Student: The site on this Deinococcus peptidase S24/S26A/S26B/S26C domain-containing protein mixes exposed aromatic rings and prolines with charges of both signs, much of it on loops. How can a 71-residue helical minibinder cover the greasy parts while satisfying the polar ones?

The target is: MYYPVGHVFPRSAPTYKPLFVSGIIYASPLEFPVTEWGWGVDFEPGSPLRLLPSQRTALTEAWLVSGDSMAPTIQSGDIVLINPSEAYSTHLPCAFQTPYGVMSKRRGVDRLGRNCLLSDNPDVPPFYELAEAVALGSIYAVYLGPRKIKRIS

The starting binder is: DKEERIKIMENSIKQLDRQMKHLQEKFEEFKNYDVDEEDIEEAKQKVDYKLKKNSNYKEKLKEMIEELKKQ

Predicted structure:
């Protein structure tokens, strides 16, 4: 009755909750080329990203990162997972809509105690125009491939 | 300074336009893969919401640029 050694009853194909890349984050407004979205990265446009239900919610989005402002935490060309329902986080980067583009930053303070948005890359200066930054969601993981994610801390 | 800010904001508008166009194109491609109707509907709701938000934000940026030019 049971299947041969090494076979669990053929489980239903893993139930994936697929996403497609639906956005882009820029390292810097001036660094984002006006070039075509996706031209500088190796991924199949529109192809489903295969995630397990436990790795996302119904609101989760997948975005392409362009640039190195969050290096080494997030590298240029990474696909990251965004939770829009958690727009504020004390320990995760968040995506922000600004007049200069969509950026990924951490909430924090500079060395003078001023509230600002900080990049993990120390070469990127703090962003201070907080009234113009609209939180779009927290960035909780990097997509590594089918069923594989690296959680960000 | 002022001129540079306007130039950057105008580039942001171009980026929004490209993002909205690519979002629609990528959704059409996504529908052609082996994806269930339930997942397509989920994605469509997100696409519709994002297109509306991006379009509204684009108009806000245009207003901000016009205000800067008056100064």
């Amino acid at each position: 009755m049971y299947y041969p050694v090494g076979h669990v009853f053929p489980r239903s194909a893993p139930t994936y909750k697929p996403l497609f890349v639906s956005g882009i984050i820029y390292a810097s407004p001036l660094e984002f080329p006006v070039t075509e979205w996706g031209w500088g990265v190796d991924f199949e446009p529109g192809s489903p990203l295969r995630l397990l239900p436990s790795q996302r919610t119904a609101l989760t989005e997948a975005w392409l990162v362009s640039g190195d402002s969050m290096a080494p935490t997030i590298q240029s060309g990474d696909i990251v997972l965004i939770n829009p329902s958690e727009a504020y986080s004390t320990h995760l980067p968040c995506a922000f809509q600004t007049p200069y583009g969509v950026m990924s930053k951490r909430r924090g303070v500079d060395r003078l105690g001023r509230n600002c948005l900080l990049s993990d890359n120390p070469d990127v200066p703090p962003f201070y125009e907080l009234a113009e930054a609209v939180a779009l969601g927290s960035i909780y993981a990097v997509y590594l491939g089918p069923r594989k994610i690296k959680r960000i801390s | 300074d002022k001129e540079e800010r306007i130039k950057i904001m105008e580039n942001s508008i171009k980026q929004l336009d490209r993002q909205m166009k690519h979002l629609q194109e990528k959704f059409e491609e996504f529908k052609n893969y082996d994806v269930d109707e339930e997942d397509i509907e989920e994605a469509k709701q997100k696409v519709d919401y994002k297109l509306k938000k991006n379009s509204n934000y684009k108009e806000k940026l245009k207003e901000m640029i016009e205000e800067l030019k008056k100064q």

Tutor: We can ask that of each trial, comparing it with the parent sequence, the best design so far. Every structure and outcome here is a computer prediction, with no lab measurement behind it. Mutations are always in the binder, and the residues they touch are the target's.

Student: The first trial is L23→A + Y33→T + E42→D + L61→K. L23 rests on target F20 and S22, Y33 on the G46–P48 loop and L61 on P99, while E42 forms a salt bridge with R56. Does the modelled complex tighten or loosen?

Tutor: It loosens greatly, and no reliable pose emerges. Three side chains shrink and a greasy one becomes charged, so several contacts probably suffer together.

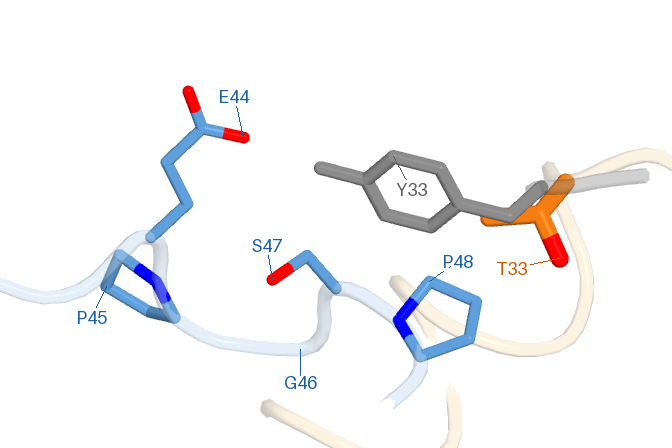
Y33→T laid onto the parent's pose beside target G46, S47 and P48, with the old side chain gray, the new one orange and target residues blue. Throughout, dashed lines are the polar contacts of just the one model drawn; the text goes by what most predictions agree on, which may be fewer bonds.

Student: Next is Q15→A + L16→W + E42→K. Q15 lies against target Y26 and F32, L16 grazes Q97, and E42 pairs with R56. Tighter or looser predicted binding?

Tutor: Much looser, with no dependable placement. Lysine would face R56 with a like charge, though the trimmed glutamine or bulky tryptophan could also be responsible.

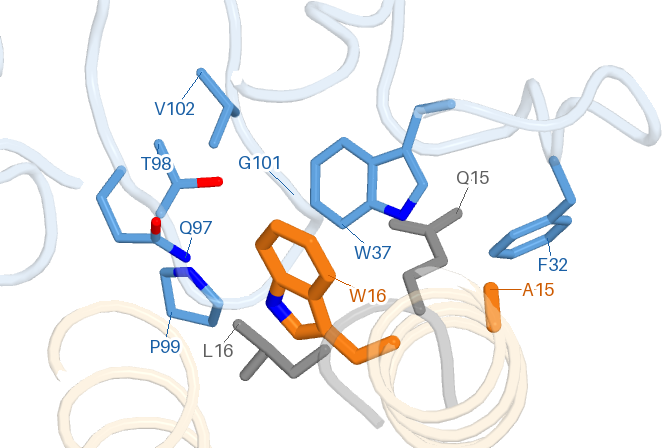
Q15→A + L16→W near target F32, Q97 and P99.

Student: In helix 2, K46 hydrogen-bonds to the backbone of target A58 and T60, close to the positive R56. K50 contacts S22 and pairs with E61, and K60 has no steady partner. Should the binder bind better or worse after K46→R + K50→R + K60→F?

Tutor: Better, by prediction, and this becomes the parent sequence. R46 keeps the A58 bond and packs against L19 and L59, though still near R56. R50 keeps the E61 bridge and reaches L136, while F60 meets E132. Broader side chains plausibly cover more surface, but no single mutation can take the credit.

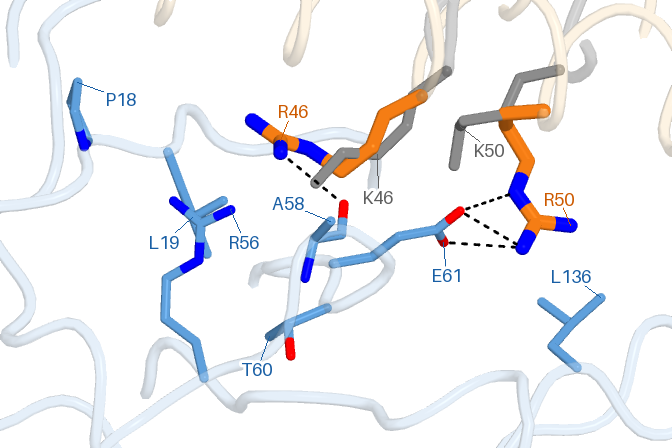
K46→R + K50→R among target L19, R56, A58, E61 and L136.

Student: With H22→I + K26→F + F27→D + R46→S, would the model have it hold more firmly? H22 touches target W39, K26 rests on F20, F27 brushes it, and R46 lies on L19 and L59.

Tutor: No, less firmly. I22 and D27 have no steady partners, F26 stays on F20, and S46 bonds to the L59 and T60 backbone but leaves L19. Lost packing and an acid near the F20 ring may outweigh those bonds.

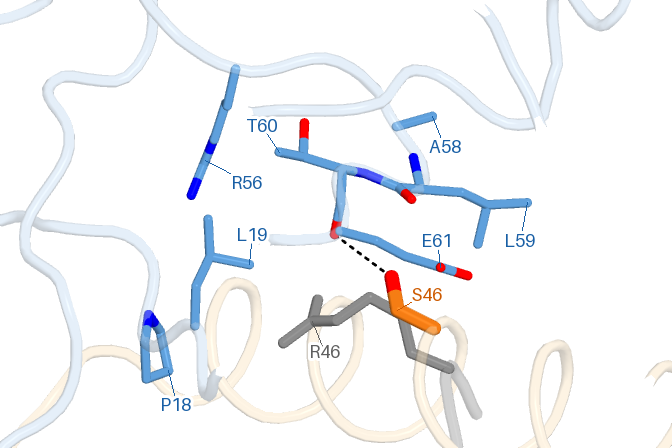
R46→S near target L19, A58, L59 and T60.

Student: Does H22→F + K26→A + A43→Q enhance predicted affinity over the parent? H22 sits on target W39 and K26 on F20, which A43 only just reaches.

Tutor: No, it is comparable, so the parent stays. F22 spreads onto S22, G23, F43 and P45, A26 touches F20 and P45, and Q43 lies against L19 and F20. The added contacts bring no clear gain, and they don't reveal why.

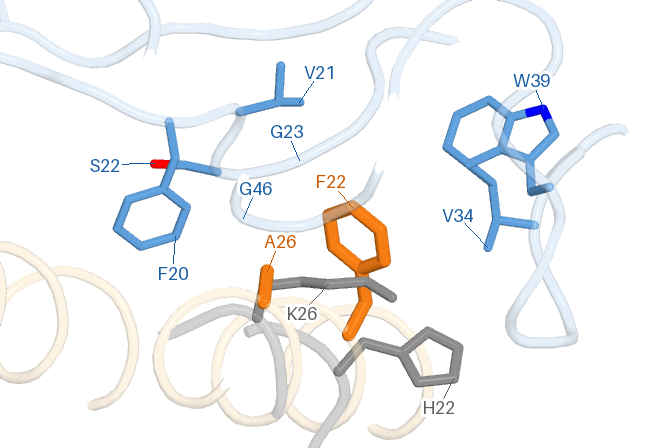
H22→F + K26→A near target F20, S22, G23 and W39.

Student: Now L16→F + E29→F + F30→Q + Y49→W. L16 grazes target Q97, E29 is free, F30 covers P18, F20 and P48, and Y49 touches P84. Does the modelled complex tighten or loosen?

Tutor: It loosens sharply, leaving no trustworthy pose. I suspect the loss of F30, since glutamine is a poor substitute for a ring among prolines and phenylalanine, but the new aromatics could contribute.

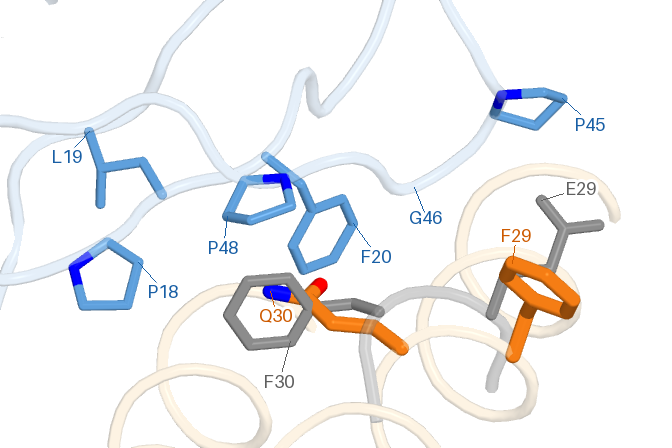
F30→Q + E29→F laid onto the parent's pose near target P18, F20 and P48.

Student: Tighter or looser in the prediction after R18→Y + Y33→L + E42→D + Y49→K? R18 skims target E36, Y33 covers S47 and P48, E42 pairs with R56, and Y49 meets P84.

Tutor: Far looser, and the binder finds no convincing position. Aspartate keeps the charge but may fall short of R56, and leucine lacks tyrosine's flat face. Neither effect is isolated.

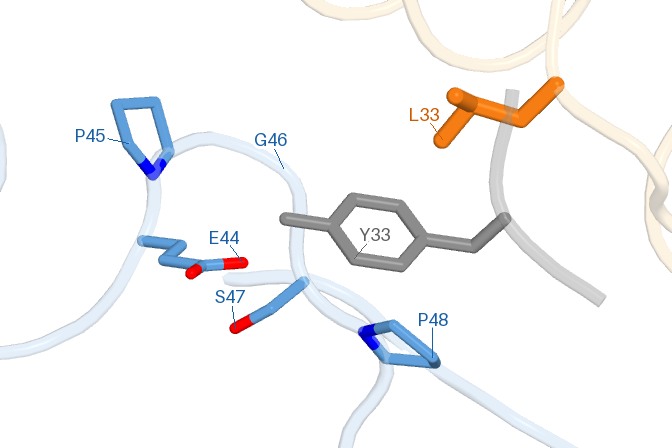
Y33→L laid onto the parent's pose beside target G46, S47 and P48.

Student: In this parent, R5 pairs with target E129 and E132, S12 hydrogen-bonds to the P99 backbone, and Y33 covers S47 and P48. Is binding expected to be better or worse after R5→H + S12→M + Y33→Q?

Tutor: Much worse, without a credible pose. Methionine cannot replace serine's hydroxyl and may crowd P99. The other mutations give up a dependable positive charge and a ring, so both ends of the interface may suffer.

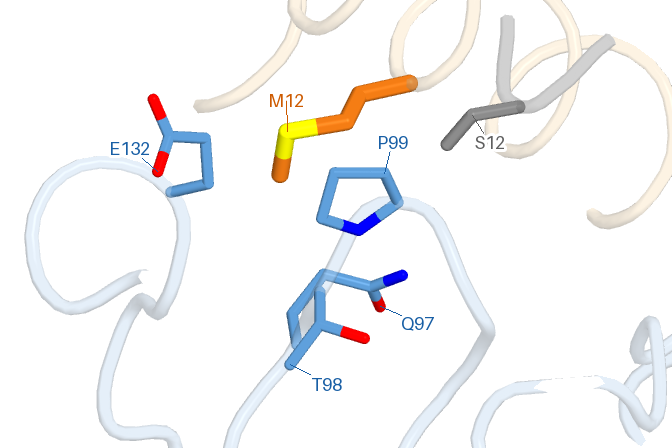
S12→M near target T98, P99 and E132.

Student: Would R5→K + L16→R + R46→Q give a firmer predicted hold? R5 pairs with target E129 and E132, L16 grazes Q97, and R46 contacts L19, A58 and L59.

Tutor: No, a far weaker one, in a different pose. K5 now touches W37, Q46 bonds to Y143, and R16 has no steady partner. These contacts describe the new placement without explaining why the old one is lost.

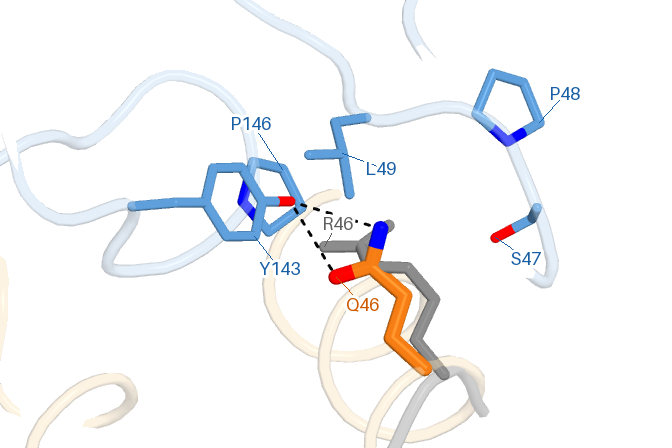
R46→Q near target P48, L49 and Y143, with the parent binder laid onto the new pose.

Student: Does L16→N + V35→F + Y49→F enhance computed affinity? L16 is at the edge of target Q97, V35 rests on P18, and Y49 on P84.

Tutor: No, it is similar, and the parent stays. N16 still skims Q97, F35 adds P48, and F49 adds L59. These positions seem to have some latitude, and the Y49 hydroxyl looks dispensable.

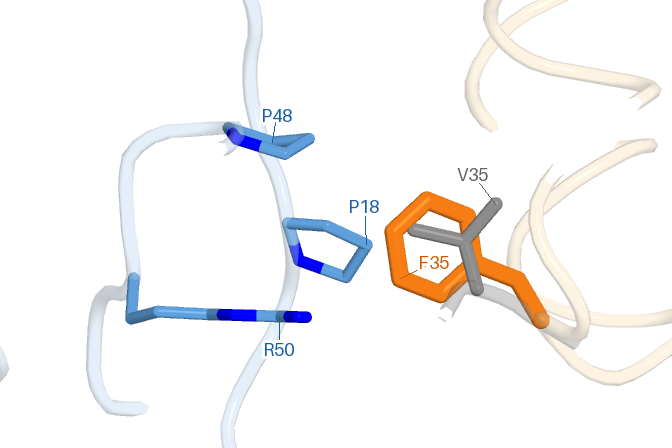
V35→F near target P18 and P48.

Student: Then comes F30→H + E42→H + R46→N. F30 covers target P18, F20 and P48, E42 pairs with R56, and R46 lies along L19 and L59. Does the model tighten or loosen the complex?

Tutor: It loosens it severely, with no reliable pose. A more polar ring, a lost negative charge and a shorter side chain probably weaken neighboring contacts all at once.

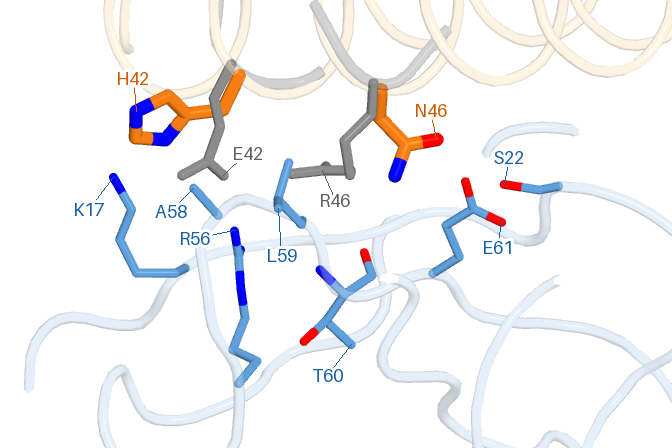
R46→N + E42→H laid onto the parent's pose near target R56, A58 and L59.

Student: Tighter or looser predicted binding after S12→M + E42→Q + N54→T + Y57→F? S12 bonds to target P99, E42 pairs with R56, and N54 brushes Q97. Y57 lies on Q97, T98 and V134 and bonds to the E132 backbone.

Tutor: Much looser, with no placement to trust. Two hydroxyls and a salt bridge go together, so the cause is uncertain, although S12→M has now appeared in two large drops.

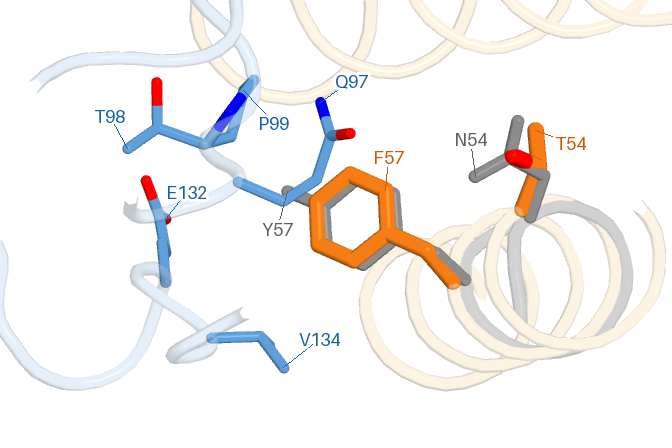
Y57→F + N54→T near target Q97, T98, E132 and V134.

Student: R18 skims target E36, F30 covers P18, F20 and P48, D34 is free, and Y49 meets P84. Should binding be better or worse after R18→N + F30→R + D34→S + Y49→F?

Tutor: Far worse, the prediction says. R30 bonds to the P18 backbone and touches F20 but loses P48, and nearby binder residues Y33, V35 and D39 shed contacts. N18, S34 and F49 add little. Since Y49→F is tolerated in another trial, losing the F30 ring is the likeliest cause.

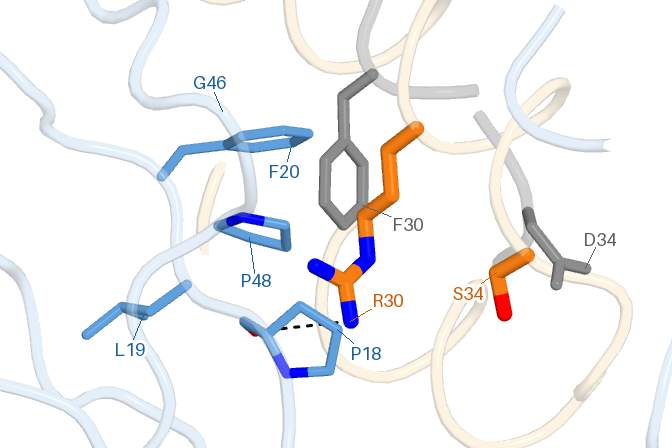
F30→R + D34→S near target P18, F20 and P48.

Student: With R5→K + Y49→R + Y57→F, would the modelled binder hold more firmly? R5 pairs with target E129 and E132, Y49 touches P84, and Y57 packs around Q97 and bonds to E132.

Tutor: No, about as firmly as before, so the parent stays. K5 loses the salt bridges, R49 bonds to the A58 backbone, and F57 keeps its packing and adds P99. Neither the R5 bridges nor the Y57 hydroxyl seems essential, which points to the accompanying mutations in the earlier drops involving R5→K or Y57→F.

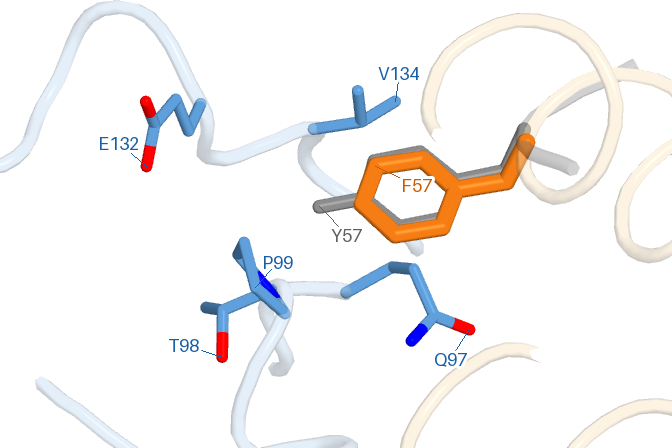
Y57→F near target Q97, T98, P99 and V134.

Student: Does M9→F + K26→A + A43→Q + M64→R enhance predicted affinity? M9 and M64 both touch target E132, K26 rests on F20, and A43 just reaches it.

Tutor: Yes, and it becomes the parent sequence. F9 packs against P99 as well as E132, and R64 forms a salt bridge with E132. A26 and Q43 flank F20, while R46 moves away from R56 and bonds to S22 and the F20 backbone. K26→A + A43→Q brings no gain alongside H22→F, so F9 and R64 may make the difference, though neither is tested alone.

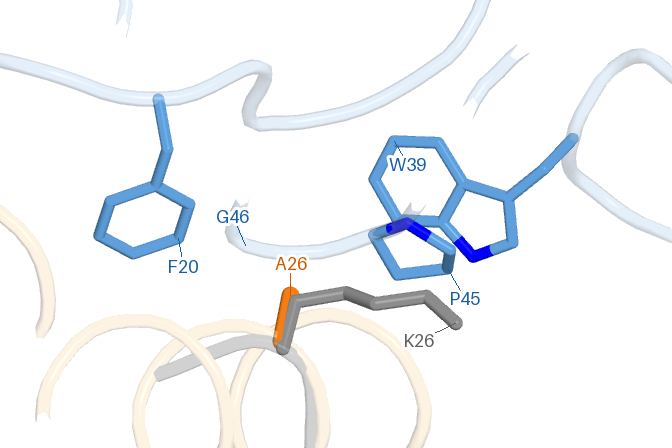
K26→A near target F20, P45 and G46.

Student: What about F9→E + E42→Q + R50→M + Y57→F? F9 lies on target P99 and E132, E42 pairs with R56, R50 with E61, and Y57 packs around Q97. Does the modelled complex tighten or loosen?

Tutor: It loosens greatly. The pose shifts, and none of the new residues keeps a steady contact. Removing salt bridges while placing an acid beside E132 is a plausible explanation.

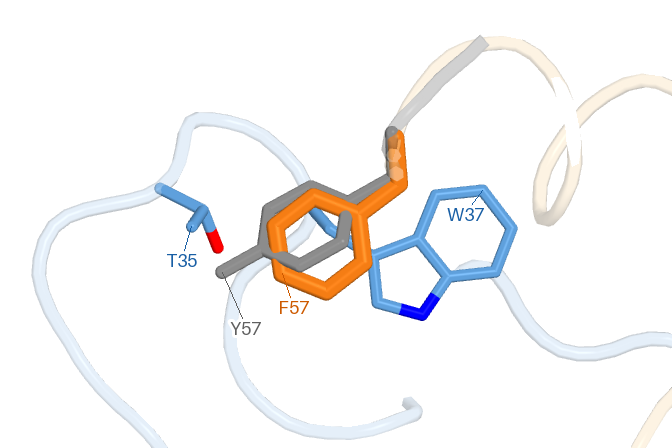
Y57→F near target T35 and W37, with the parent binder laid onto the new pose.

Student: Which design is best overall?

Tutor: The one carrying K46→R + K50→R + K60→F and then M9→F + K26→A + A43→Q + M64→R. It is predicted to bind far better than the start, with a confidently modelled interface.

Its sequence is: DKEERIKIFENSIKQLDRQMKHLQEAFEEFKNYDVDEEDIEEQKQRVDYRLKKNSNYKEFLKERIEELKKQ

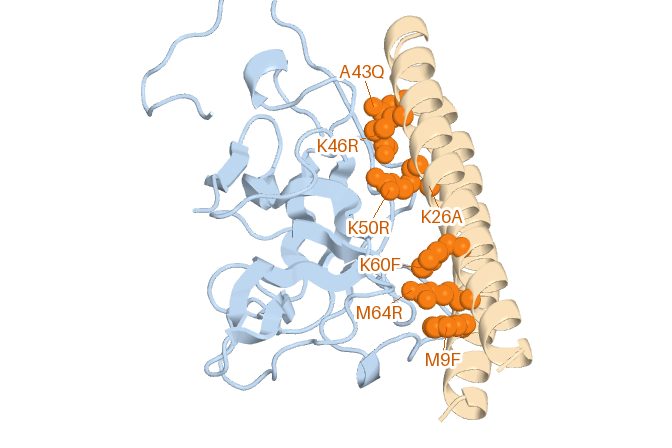
The final complex, with the target pale blue, the binder pale orange and side chains that differ from the start as orange spheres.

Student: So what does this target want from a binder?

Tutor: The predictions favor nonpolar cover for target P18, F20 and P48, supplied by binder F30 and Y33 with help from L23, F27 and V47. They favor matched charges along helix 2: E42 against target R56, R50 against E61 and R64 against E132. A long arginine suits binder position 46, where it both packs and hydrogen-bonds. Around target P99, they favor a small hydrogen-bonding serine at binder position 12 and rings at 9, 57 and 60, while positions 5, 35 and 49 tolerate some change.

They argue against polar replacements for F30, a bulky residue at 12, a shorter one at 46, and any of the tested replacements for Y33 or E42. Because mutations always come in groups, these are recurring patterns, and no single residue's role is proven.